# Design review: a minibinder for an Xre/MbcA/ParS-like antitoxin domain

The binder covers a surface of helices and adjoining loops in the C-terminal half of the target, an antitoxin Xre/MbcA/ParS-like toxin-binding domain-containing protein. The surface mixes aromatic, aliphatic and charged side chains.

Target sequence: MKTNITQSNVESKVVLAKSLLNTADQLGLKEAQLASESGVHCDTISSFKANPELDPATKQGELAILLIDIYRAVYVLSGGDSEWIHYFMNSYNEATKGVPIEQIQTISGLTTVLHFVDSVRAKM

Starting minibinder, 80 residues: SREARRRHLEKVYRYLIDELAEEDPEAAERLRRRLEEAKRSGSMEDLARLLEEIAREIEKTGNPEGRWLAQSLAEFEAKQ

At the start, binder helix 1 sets R5 against target D81, H8 against target L77, S78 and G79, and Y15 against target K123 and M124. From binder helix 4, E65 meets target F116, S119, V120 and K123, while W68, E75 and F76 cover the region around target W84, Y87 and F88.

All structures and binding changes here are computed, not measured. Each mutant is built on and compared with the template, the best design so far. Mutations always refer to the binder.

## D18E

Binder D18, in helix 1, has no consistent contact with the target. Lengthening it to glutamate is predicted to be a neutral change. The mutant cannot be placed reliably on the target, so its contacts offer no explanation. The starting design remains the template.

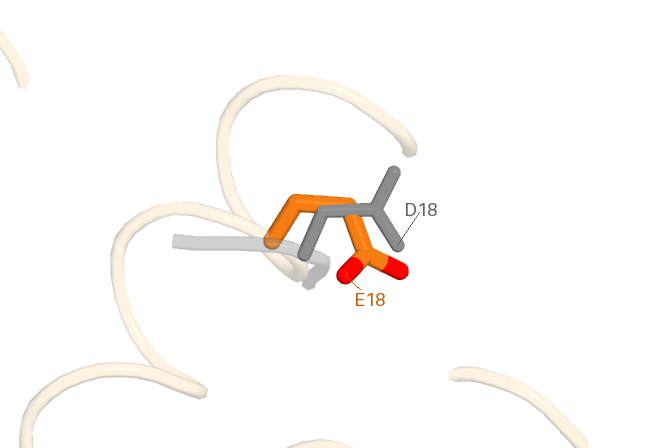
D18E, with the old side chain gray and the new one orange; target residues, blue in close-ups, are too distant to appear here. Dashes in these pictures mark polar contacts in a single prediction; the discussion ignores those that don't recur across predictions.

## L69F

Binder L69, in helix 4, only grazes target W84 and V120. With phenylalanine here, the computed verdict is greatly improved binding. F69 rests against target L77, W84, V120 and M124, suggesting that the larger ring fills a hydrophobic hollow that leucine leaves partly empty. L69F enters the template.

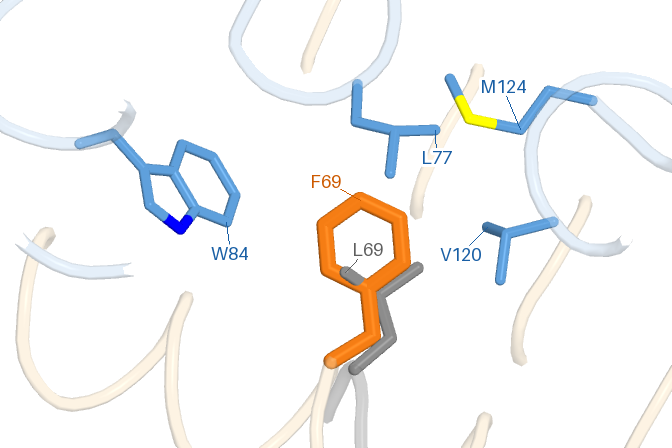
L69F with target L77, W84, V120 and M124.

## F69L and S72M

Binder F69 gives up its ring among those hydrophobic residues, while S72, a turn along helix 4 and lightly touching target W84 and Y87, becomes methionine. This mutant is expected to bind far worse than the template. No reliable pose emerges. Losing the ring is a plausible cause, though the effect of methionine is not isolated.

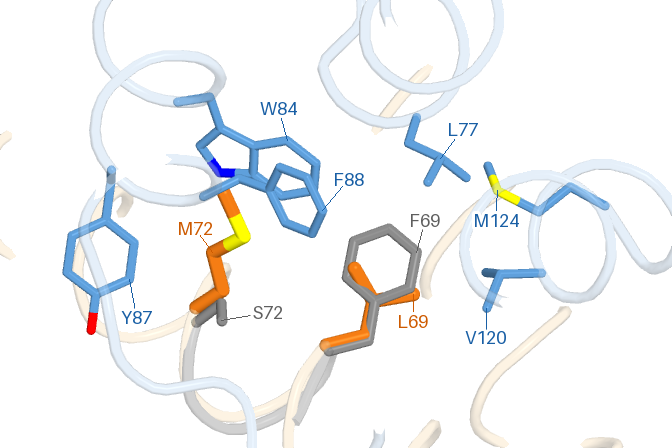
F69L and S72M with target L77, W84, Y87, F88, V120 and M124.

## H8W and R67H

Binder H8 lies along target L77 to G79 and hydrogen-bonds to the backbone of both those residues. Binder R67, in helix 4, forms a salt bridge with target E94. The predicted binding outlook for the pair of mutations is strongly negative.

W8 reaches target W84 and trades the backbone bond at target G79 for one at V76. H67 holds target E94 by only a hydrogen bond, and binder K11 loses target M124. Crowding by tryptophan, loss of the charge pair, or both may be responsible.

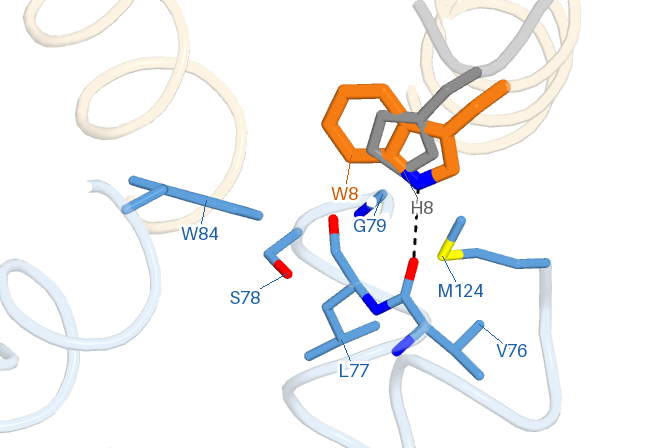
H8W with target V76, L77, S78, G79, W84 and M124.

## F69L and L73Q

Binder F69, seated in the hydrophobic hollow, reverts to leucine, and L73, which brushes target W84 from helix 4, becomes glutamine. The prediction is a much worse binder. Q73 hydrogen-bonds to target W84, but L69 scarcely reaches target W84 and V120, and binder K11 leaves target M124. A new polar contact apparently cannot replace the aromatic packing.

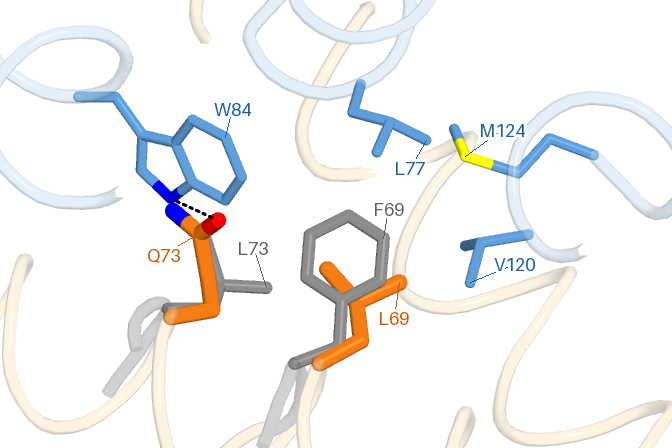
F69L and L73Q with target L77, W84, V120 and M124.

## R67M and E75Q

In binder helix 4, R67 pairs with target E94, and E75 hydrogen-bonds to target Y87. With both charges removed, modelled binding worsens sharply. Q75 keeps the hydrogen bond, whereas M67 finds no lasting partner. The missing salt bridge is the visible suspect, but the lost charge at binder position 75 could also matter.

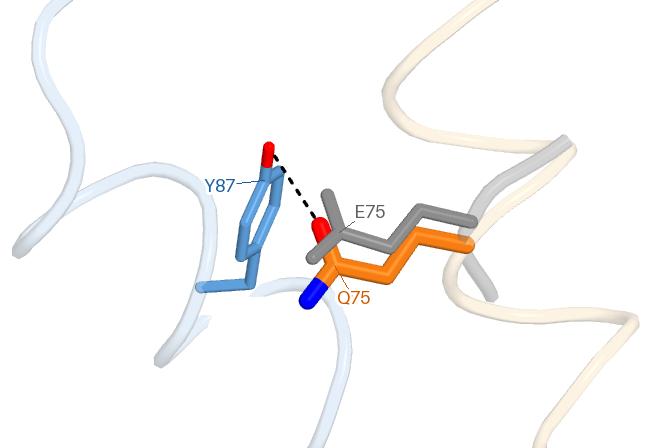
E75Q with target Y87.

## S72D

Binder S72, just within reach of target W84 and Y87, becomes aspartate. Against the template, this mutant is predicted to be a far poorer binder. It adopts a different pose, with D72 against target Q60. Burying a carboxylate beside aromatic rings is costly, which may disfavor the original arrangement.

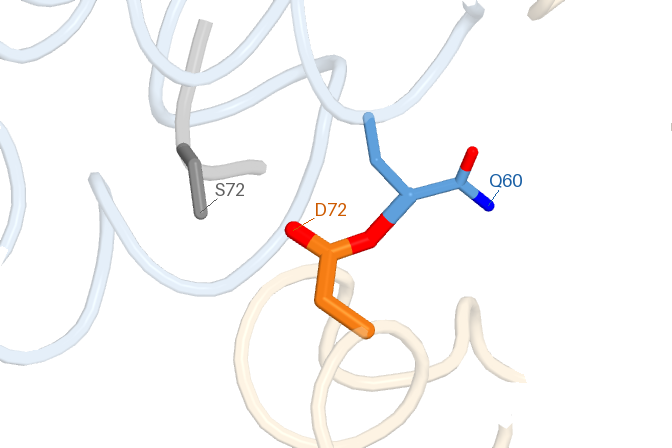
S72D with target Q60, the old binder laid onto the new pose.

## F69D

Aspartate replaces binder F69, which contacts target L77, W84, V120 and M124. The computed outlook for binding is very unfavorable, and no dependable pose is found. Together with the leucine variants, this suggests that the hollow needs both bulk and nonpolar character, and aspartate supplies neither.

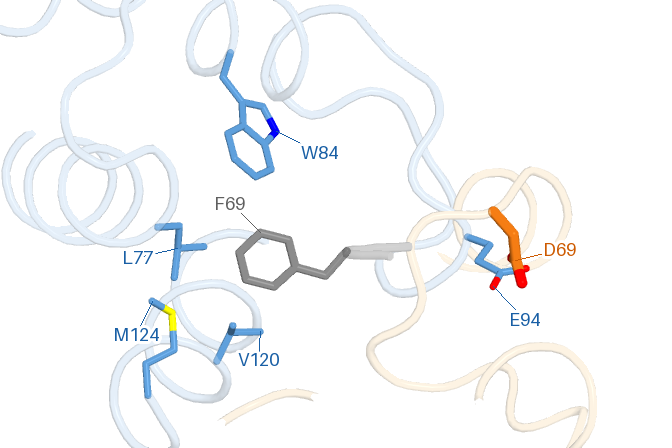
F69D laid onto the earlier design's pose, with target L77, W84, E94, V120 and M124.

## K11R and A74L

The template still carries only L69F. Its K11, in helix 1, leans on target M124, while its A74, in helix 4, has no regular target partner. The double mutant is predicted to bind better. R11 still meets target M124 and L74 stays off the interface, so the contacts do not explain the gain. Both mutations are carried forward.

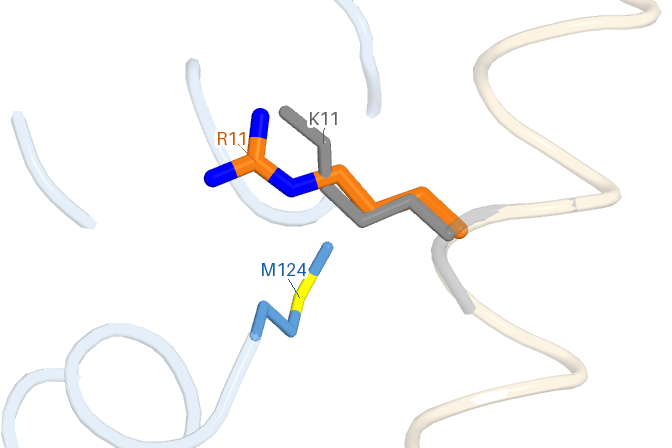
K11R with target M124.

## G62D and G66A

Binder G62 sits in a loop and G66 in helix 4, neither in steady contact with the target. The modelled verdict on replacing both is improved binding. The new residues make no steady contact either. Replacing flexible glycines may stabilize the start of helix 4, though neither mutation can be credited alone. Both join the template.

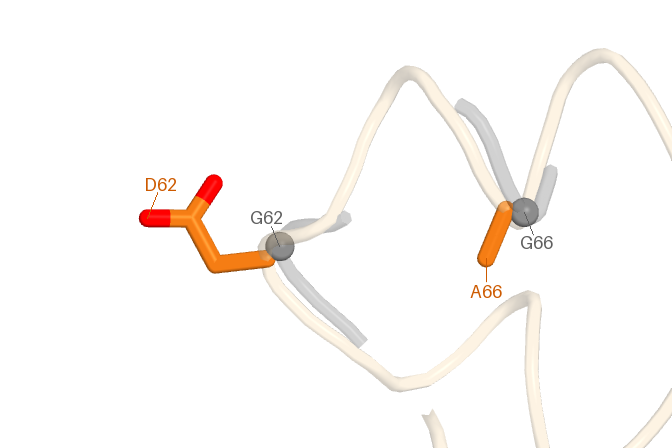
G62D and G66A, with no target residue near enough to draw.

## R14V and E19L

From binder helix 1, R14 hydrogen-bonds to the backbone of target K123, and E19 forms a salt bridge with its side chain. The mutant is expected to bind much less well than the template. Neither V14 nor L19 engages the target, and binder S72 loses its packing on target Y87. Nonpolar side chains cannot reproduce the polar grip on the lysine, which probably accounts for the loss.

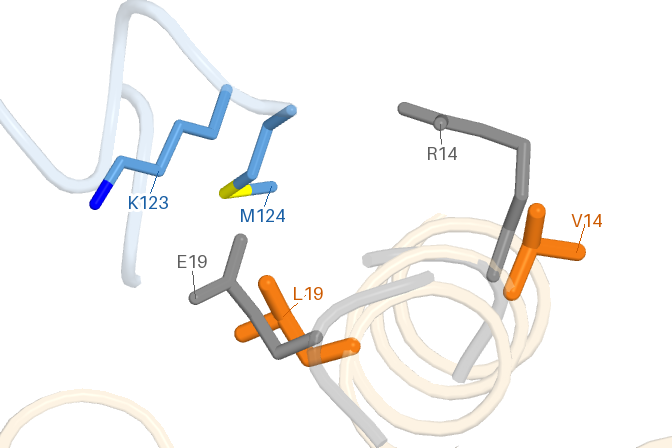
R14V and E19L with target K123 and M124.

## I58V

Binder I58, in helix 3, makes no persistent target contact. The predicted binding outlook for valine is neutral. V58 also stays clear of the target, and the fold presumably tolerates the small trim. The template keeps isoleucine.

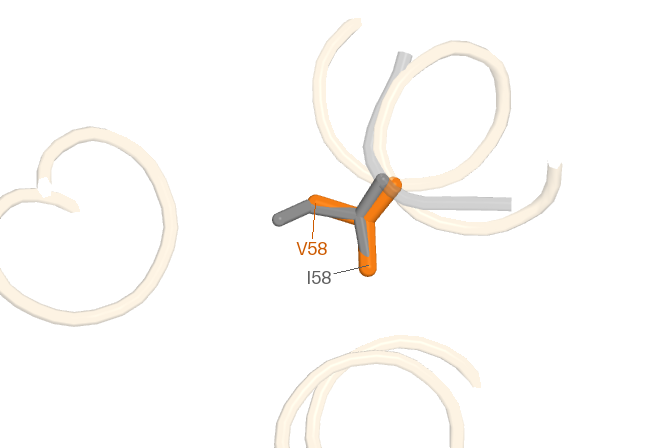
I58V, with no target residue near enough to draw.

## E19W

Binder E19, the salt-bridge partner of target K123, becomes tryptophan. This is computed to be a far worse binder. Its placement is uncertain, but tryptophan, like leucine before it, removes the negative charge, which suggests that the charge pair matters.

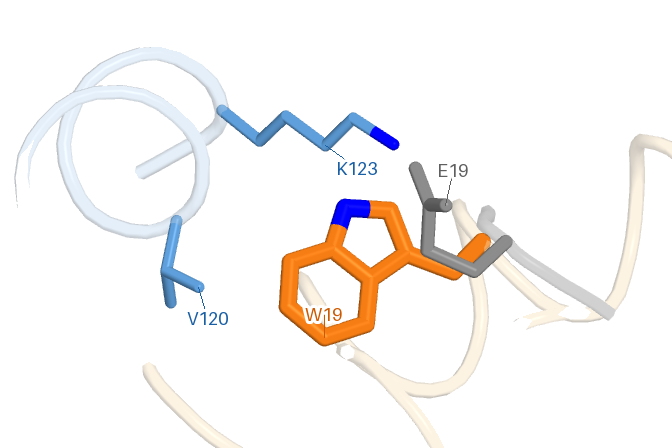
E19W with target V120 and K123.

## S72K and F76H

In binder helix 4, S72 now rests on target Y87, and F76 on target D81, E83 and W84. With both mutated, predicted binding falls steeply. K72 still touches target Y87, while H76 hydrogen-bonds to target D81 and keeps W84 but loses E83. The cause may be another charge at binder position 72, the smaller and more polar ring at 76, or both.

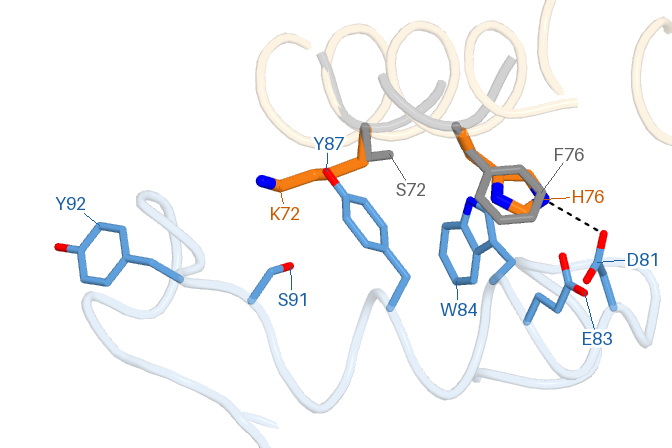
S72K and F76H with target D81, E83, W84, Y87, S91 and Y92.

## H8Y and V12M

In binder helix 1, H8 bonds to the backbone of target L77 and G79, and V12 skims target M124. Relative to the template, the mutant is modelled as a much weaker binder.

Y8 keeps the bond to target L77 but not G79. M12 settles on target M124, which binder Y15 loses. Binder P64 and F69 gain contact with target E94 and F116 respectively, and binder E75 swaps its hydrogen bond to target Y87 for packing. The added packing seemingly fails to repay what is lost. Both larger rings tried at binder position 8 forfeit the bond to target G79, though neither is tested alone.

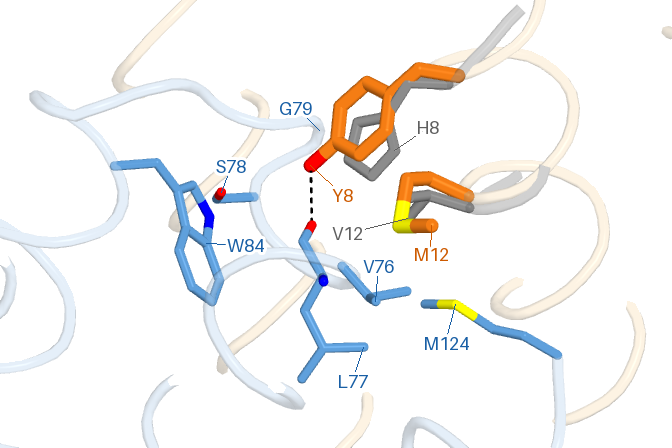
H8Y and V12M with target V76, L77, S78, G79, W84 and M124.

## R11K

Binder R11, lying against target M124, returns to lysine. The computed outlook is about unchanged, although K11 only brushes that methionine. This suggests that the earlier paired gain owes more to A74L, perhaps through the binder's own packing. The template keeps R11.

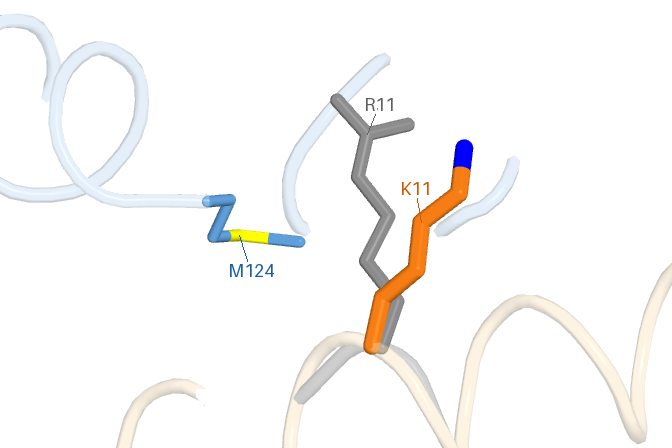
R11K with target M124.

## The design with K11R, G62D, G66A, L69F and A74L

The best design overall: SREARRRHLERVYRYLIDELAEEDPEAAERLRRRLEEAKRSGSMEDLARLLEEIAREIEKTDNPEARWFAQSLLEFEAKQ

It is predicted to bind far better than the start, and its interface is modelled with confidence.

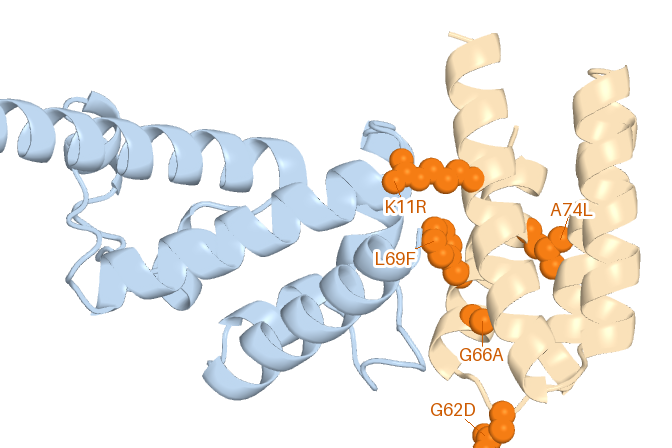
The final complex, with the target pale blue, the binder pale orange and side chains that differ from the start as orange spheres.

## What this target wants

The predictions favor a large hydrophobic ring at binder position 69, where phenylalanine meets target L77, W84 and V120. Binder W68 and F76 extend the aromatic cover around target W84, and binder Y15 and E65 contact target V120 and K123, although W68, Y15 and E65 are never mutated.

Around this core, the favored designs keep matched polar partners: binder H8 for the target backbone at L77 and G79, binder R14 and an acidic E19 for target K123, binder R67 for target E94, and binder E75 for target Y87. Except for E19, this evidence comes from paired mutations. Binder position 72 appears to suit a small, uncharged side chain, while 11 accepts lysine or arginine. Off the interface, binder D62, A66 and L74 are worth keeping, possibly because they support the fold.

The predictions argue against shrinking binder position 69, putting charge at 69 or 72, enlarging 8, and trading salt bridges for nonpolar bulk.